# Nanobody variants against a bacterial PIN domain-containing protein

Target, a bacterial PIN domain-containing protein: MIGLDTNVLVRFLTQDDPLQSAQANAFIERQLSPAEPGIIGHIVLCEVGWVLSRAYGYSREQVADALGALLTCRDFQVESPDLGILALQDYRHGTADFSDYLLGRAHQRLGARYTVTFDRKAAEVSQFALLA

Starting nanobody, numbered sequentially along its chain: EVQLVESGGGLVQAGGSLRLSCAASGFTGPIEIMDWYRQAPGKQRVVVASILSTGVTAYSNSVKGRFTISRDNAKNTVYLQMNSLKPEDTAVYYCAAKESTNFRRLKSYWGQGTQVTVSS

Modelled complex:
Amino acid sequence: MIGLDTNVLVRFLTQDDPLQSAQANAFIERQLSPAEPGIIGHIVLCEVGWVLSRAYGYSREQVADALGALLTCRDFQVESPDLGILALQDYRHGTADFSDYLLGRAHQRLGARYTVTFDRKAAEVSQFALLA
Amino acid sequence: EVQLVESGGGLVQAGGSLRLSCAASGFTGPIEIMDWYRQAPGKQRVVVASILSTGVTAYSNSVKGRFTISRDNAKNTVYLQMNSLKPEDTAVYYCAAKESTNFRRLKSYWGQGTQVTVSS
Repeated sequence: MIGLDTNVLVRFLTQDDPLQSAQANAFIERQLSPAEPGIIGHIVLCEVGWVLSRAYGYSREQVADALGALLTCRDFQVESPDLGILALQDYRHGTADFSDYLLGRAHQRLGARYTVTFDRKAAEVSQFALLA
Repeated sequence: EVQLVESGGGLVQAGGSLRLSCAASGFTGPIEIMDWYRQAPGKQRVVVASILSTGVTAYSNSVKGRFTISRDNAKNTVYLQMNSLKPEDTAVYYCAAKESTNFRRLKSYWGQGTQVTVSS
């Protein structure tokens, strides 16, 4: 199995660089398979979400659709994909960053009753509590 | 035309069970994710359970161990088996589906919702 870095996935998703996007396409389409998938860790998944939003101006719906495509592609193996899906659905209906929702869900998996935060947007969901 | 039709809601006493169904029709691409959401009175709509075309399932902590999501791909139908129901499970339950429209994007569709009421 081979790990995928944020910039490779961003080139694949956005198709914004004629050379590097073509290289990413060829690698993903020809080298990866369900039997030998590309690994996407949670750190990379969060970075993709941030880059698409901040650098490429994707709306929340567009970011969610792109991350959903990564989570459902049979040639990729996402770290703890059940946490990723829950966080993605939190993101669609919330106002905080994707990484906040993934953090909250990951902490719950580790046994946390809640995560304390100063982020009012993240605290709108029960995984978080506002630290006053 | 794409349609998601929920059924199986109703009134049930605490500790009881219900099985929700959501029949999907009119899709031209693969349905990659099917979800159940719920919205309690005065609260935001929240995810309850998800099932991916890969077979991965995910549950919110409030329902894990009590609810089971399953999918019949031949019928394009998703089910939510709800056991050990509690009054706090009272909500309108919504089915959602995410269709692949190209290799890099999903498109979302929603059902109309079905009421579940759990009395003590």

All structures and binding outcomes here are computed predictions, with no experiments behind them.

## Trial 1: L106V

Problem: If L106V were the only difference from the starting design, which is the current lead, would binding remain the same?

Solution: No, it is predicted to decrease sharply. L106, in the binder's CDR3 loop, rests against target G68 and A69, and the valine variant has no reliable placement. These small helix residues offer little side-chain surface, so the shorter valine probably cannot reach them.

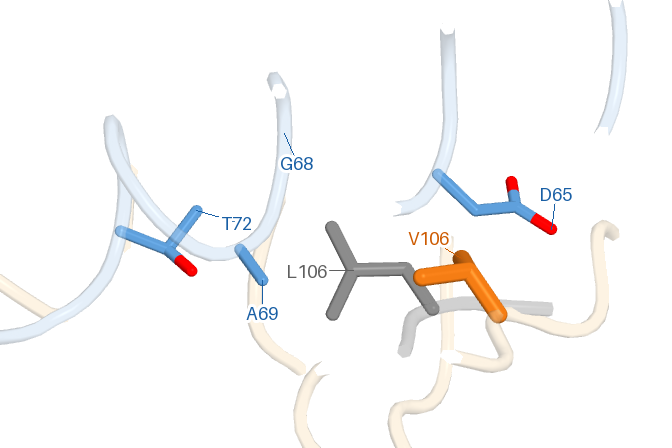
L106V beside target G68 and A69, with the old side chain gray, the new one orange and target residues blue. Dashes in these pictures mark polar contacts in a single prediction; the text follows the consensus of the predictions, so the two can differ.

## Trial 2: L106T

Problem: Would the binder bind better or worse after L106T?

Solution: Much worse, according to the prediction. Leucine's contact with target G68 and A69 gives way to an uncertain binding position. Threonine is short and branched like valine, and its hydroxyl probably adds little on this nonpolar patch.

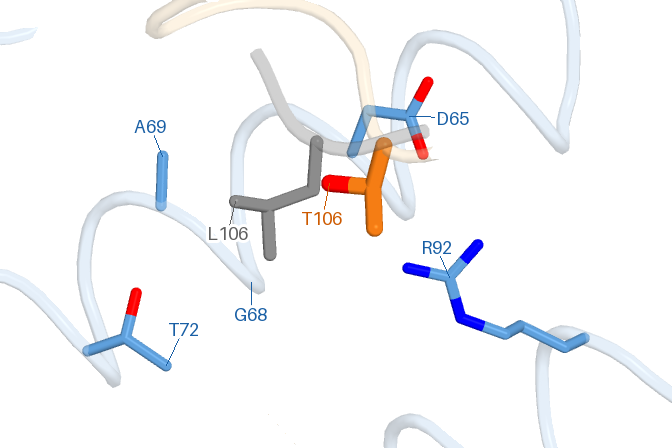
L106T with target D65, G68, A69 and T72.

## Trial 3: A58M

Problem: True or false: relative to the current lead, A58M would favor binding.

Solution: False; it is expected to disfavor binding strongly. A58 in CDR2 fits against target D82 and L86, whereas methionine yields no dependable model of the complex. The longer side chain may have too little room.

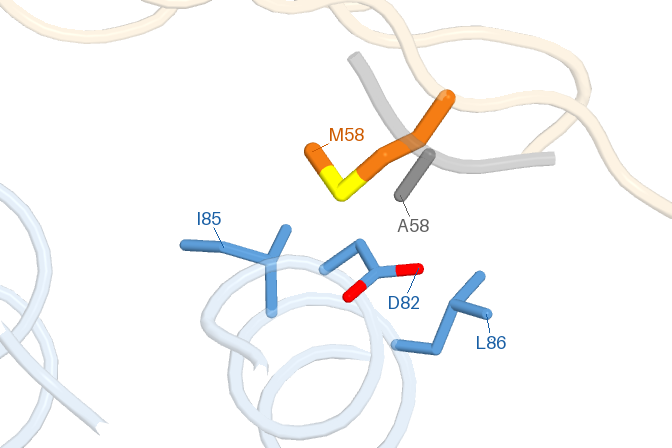
A58M near target D82, I85 and L86.

## Trial 4: I33S

Problem: I need a binder at least as good as the current lead. Does I33S clear that bar?

Solution: No, its predicted binding falls short. I33 in CDR1 leans on target T72, and with serine the binder's placement becomes doubtful. A small polar residue likely cannot replace that nonpolar contact.

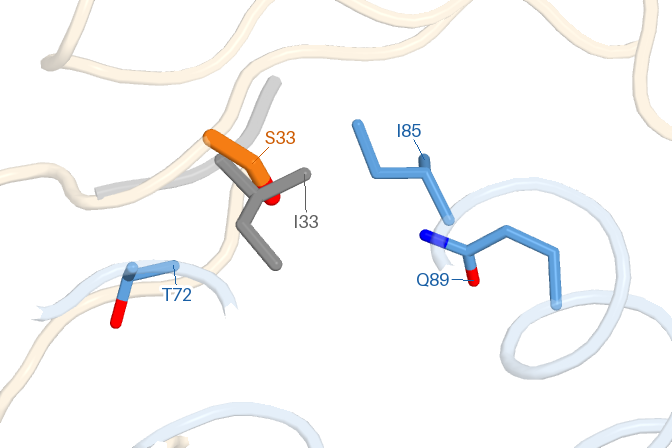
I33S with target T72, I85 and Q89.

## Trial 5: T54A

Problem: After T54A, does the binder attach better than before?

Solution: No, it is predicted to attach less well. T54 in CDR2 only grazes target T72 and R74, yet the alanine variant cannot be positioned with confidence. Such light contacts do not explain the loss.

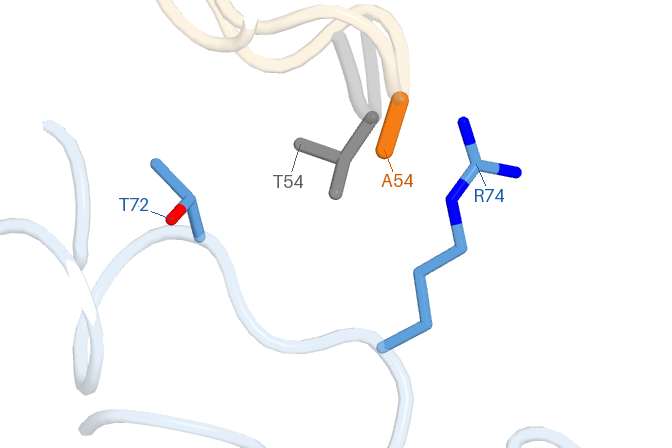
T54A beside target T72 and R74.

## Trial 6: T54Q

Problem: If T54Q were the only change to the current lead, would binding stay the same?

Solution: No, computed binding decreases. Threonine brushes target T72 and R74, while glutamine leaves the arrangement unresolved. Since both a smaller and a longer residue do worse, threonine may help shape the loop.

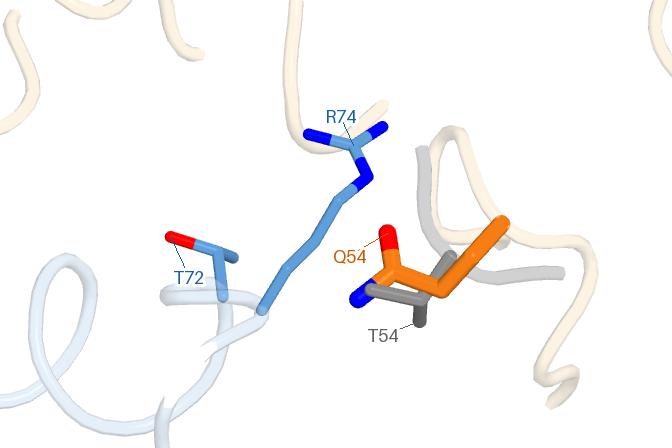
T54Q beside target T72 and R74.

## Trial 7: F103P

Problem: Would binding be better or worse after F103P?

Solution: Better, by prediction, and this variant becomes the current lead. F103 in CDR3 lies against target F12, whereas proline only skims target F12 and A69. Elsewhere, binder S53 gains a hydrogen bond to target R74, and binder R105 settles against target D65. Proline restricts the backbone, so it may hold the loop in a shape that helps other residues engage.

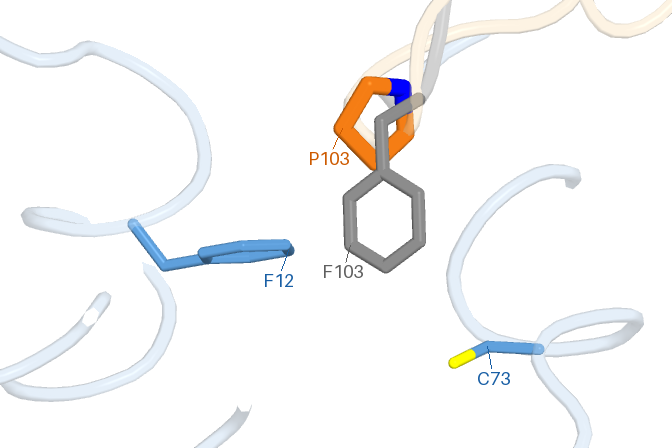
F103P with target F12 and C73.

## Trial 8: S50M

Problem: True or false: adding S50M to the current lead would favor binding.

Solution: False; predicted binding drops steeply. S50 in CDR2 makes slight contact with target I85 and Q89, and no trustworthy complex emerges with methionine. Its bulk may keep the binder from seating on that helix.

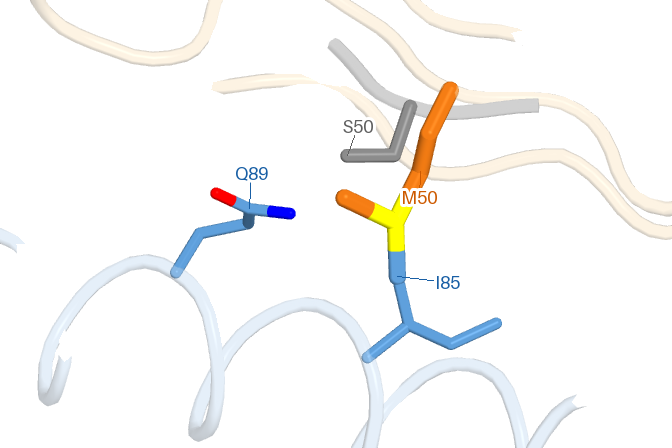
S50M near target I85 and Q89.

## Trial 9: I33V

Problem: Does the I33V variant at least match the current lead?

Solution: No, it is predicted to fall far short. Binder I33 meets target T72, but valine leaves the docking uncertain. Valine is also nonpolar and only one carbon smaller, which suggests that reach matters here.

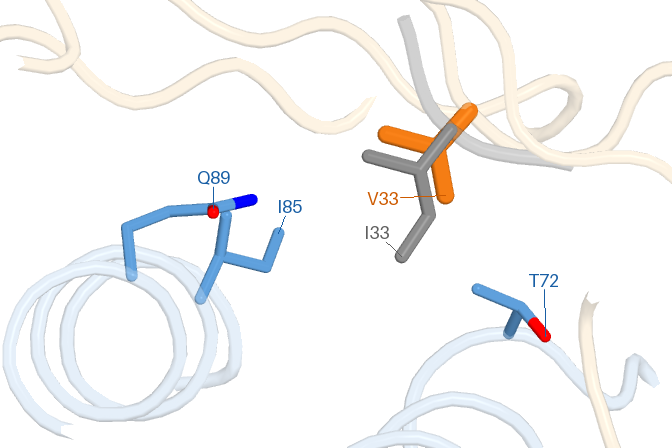
I33V with target T72, I85 and Q89.

## Trial 10: L106F

Problem: Could you say whether the binder attaches better after L106F?

Solution: Yes, modelled attachment improves, and the swap joins F103P in the current lead. Phenylalanine keeps leucine's contacts with target G68 and A69 and a backbone hydrogen bond to target D65, and now also presses against D65. Its broad ring probably covers this shallow surface more fully. Binder Y37 gains a hydrogen bond to target H93 but loses its packing with target Q89, and binder R105 no longer rests on D65.

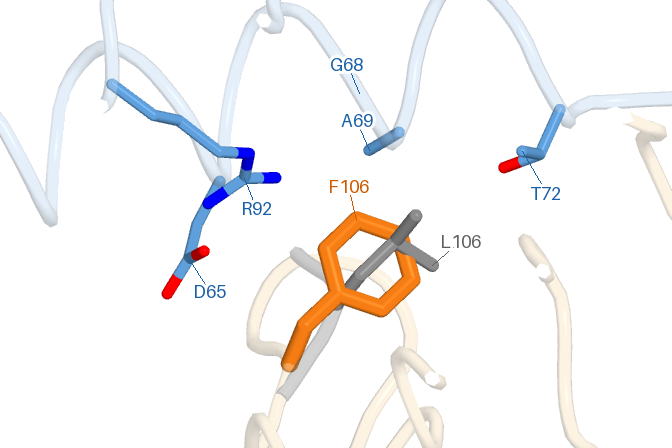
L106F against target D65, G68 and A69.

## Trial 11: R104F

Problem: If R104F were the only difference from the current lead, would binding be unchanged?

Solution: No, it is predicted to increase, so the current lead takes this swap too. R104 in CDR3 contacts target F12 and L13 and hydrogen-bonds to the F12 backbone. Phenylalanine gives up that bond, keeps both contacts and adds target A69, suggesting that this hydrophobic patch prefers a ring to a charge. Binder R105 also forms a salt bridge with target D65, while binder I33 and S50 close in on target I85.

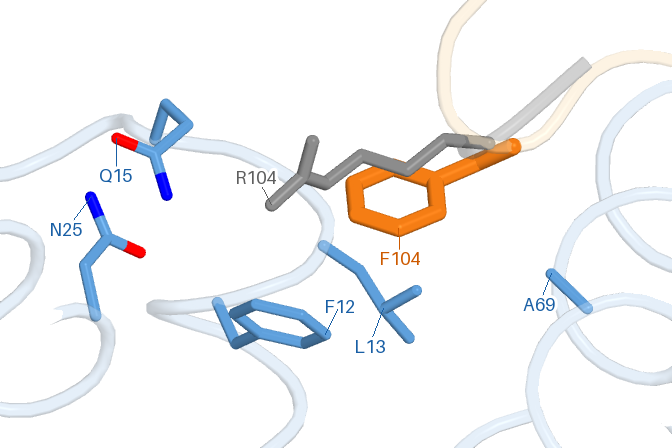
R104F with target F12, L13 and A69.

## Trial 12: A58H

Problem: Would the binder hold on better or worse after A58H?

Solution: Far worse, the prediction says. Binder A58 nestles against target D82 and L86, whereas histidine gives no convincing fit. As with methionine, crowding is the likely cause.

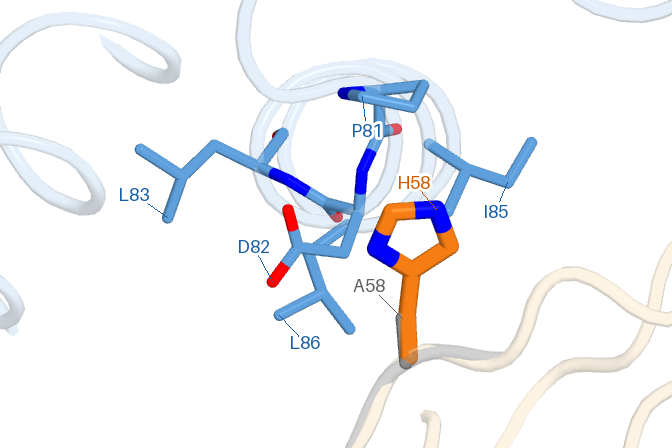
A58H laid onto the earlier design's pose, near target D82, I85 and L86.

## Trial 13: I33P

Problem: True or false: relative to the current lead, I33P would favor binding.

Solution: False; it is computed to disfavor binding heavily. Binder I33 now touches both target T72 and I85, and with proline the bound position is unclear. Proline lacks isoleucine's reach and may also distort the backbone here.

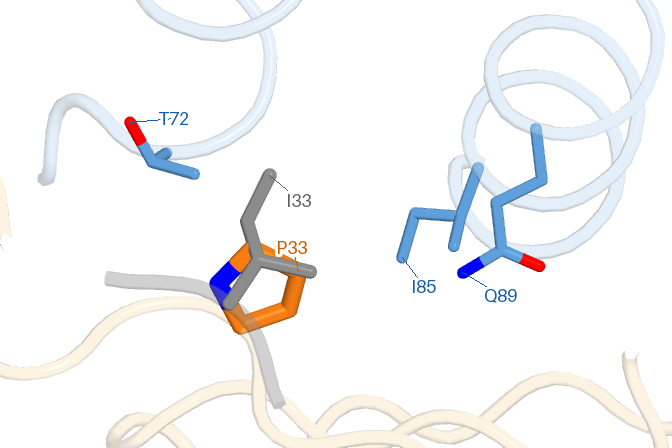
I33P with target T72, I85 and Q89.

## Trial 14: E32Y

Problem: I need binding no weaker than the current lead's. Does E32Y deliver it?

Solution: No, predicted binding misses by a wide margin. E32 in CDR1 sits against target T72, and the tyrosine variant cannot be placed reliably. Added bulk or lost charge could be responsible, but this contact does not settle the cause.

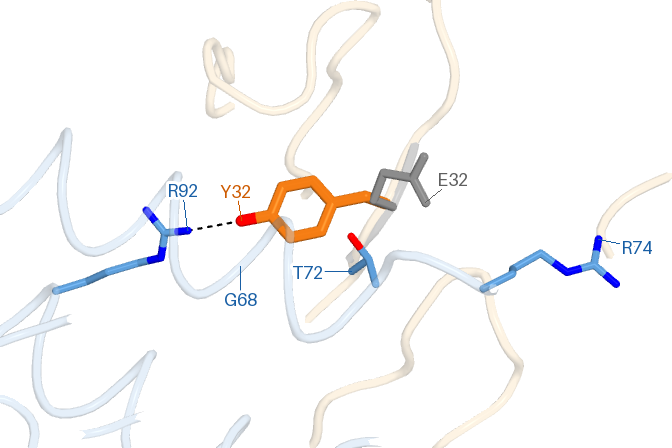
E32Y near target T72, R74 and R92.

## Trial 15: D35E

Problem: After D35E, does the binder attach better than before?

Solution: No, it is expected to attach less well. Like D35 in CDR1, glutamate hydrogen-bonds to target Q89, and it adds packing there. However, binder I33 loses its contact with target I85, and binder Y37 and W110 lose their hydrogen bond and packing, respectively, with target H93. The extra carbon may nudge the surfaces apart.

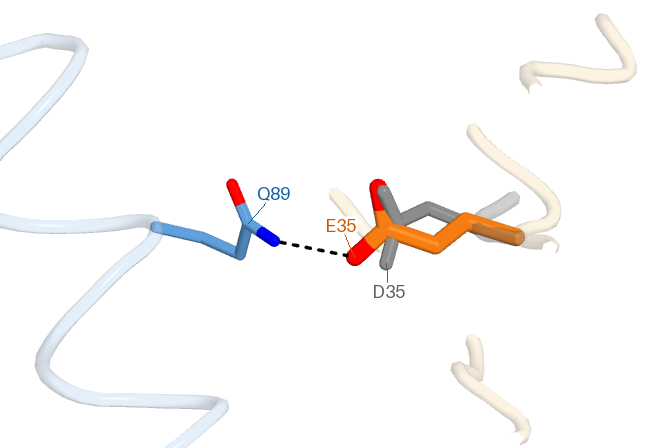
D35E beside target Q89.

## Trial 16: A58G

Problem: If A58G were the only change to the current lead, would binding remain the same?

Solution: No, modelled binding decreases greatly. The methyl group of binder A58 rests on target D82 and L86, which glycine scarcely reaches. Removing it probably leaves a gap and may loosen the backbone.

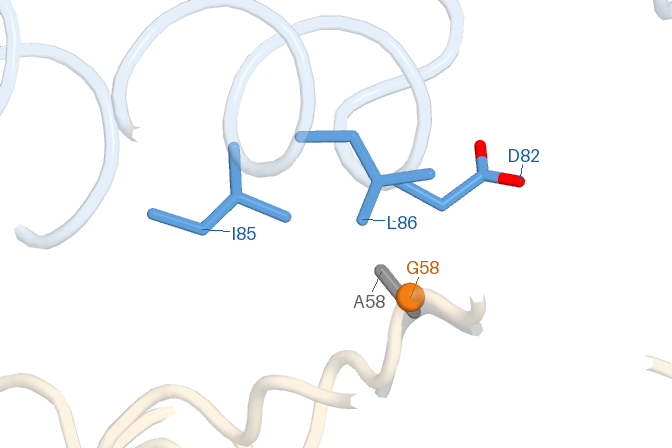
A58G near target D82, I85 and L86.

## Trial 17: F106H

Problem: Would the binder bind better or worse after F106H?

Solution: Much worse, as computed. Binder F106 covers target D65, G68 and A69, while histidine leaves the complex poorly defined. A smaller, more polar ring seems unsuited to this surface.

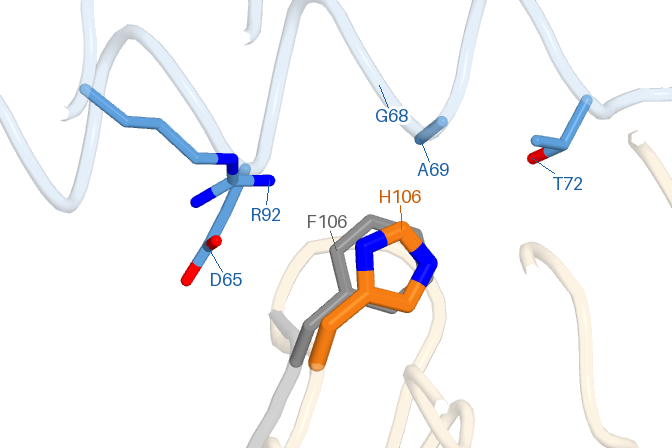
F106H with target D65, G68 and A69.

## What this target wants from a binder

The best design overall carries F103P/R104F/L106F. It has a confidently modelled interface and is predicted to bind far better than the starting design.

Its sequence: EVQLVESGGGLVQAGGSLRLSCAASGFTGPIEIMDWYRQAPGKQRVVVASILSTGVTAYSNSVKGRFTISRDNAKNTVYLQMNSLKPEDTAVYYCAAKESTNPFRFKSYWGQGTQVTVSS

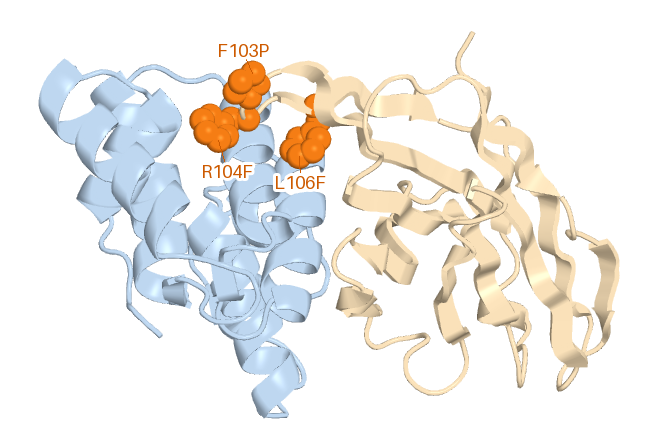
The whole final complex, with the target pale blue, the binder pale orange and the side chains that differ from the start as orange spheres.

The predictions favor large hydrophobic side chains at two CDR3 positions: F104 on target F12, L13 and A69, and F106 across target D65, G68 and A69. Between them, binder R105 pairs with target D65. Proline is preferred to phenylalanine at binder position 103, perhaps for loop shape.

Elsewhere, the predictions favor a close match in size. That means binder I33 against target T72 and I85, A58 against target D82 and L86, and a small S50 beside target I85. The short acid at binder position 35 bonds to target Q89 while framework residues Y37 and W110 engage target H93.

The binder swaps to avoid, by these predictions, are short or polar residues at 106, anything shorter than isoleucine at 33, and either glycine or a bulky residue at 58. Tyrosine at 32, glutamate at 35, methionine at 50, and alanine or glutamine at 54 are also disfavored.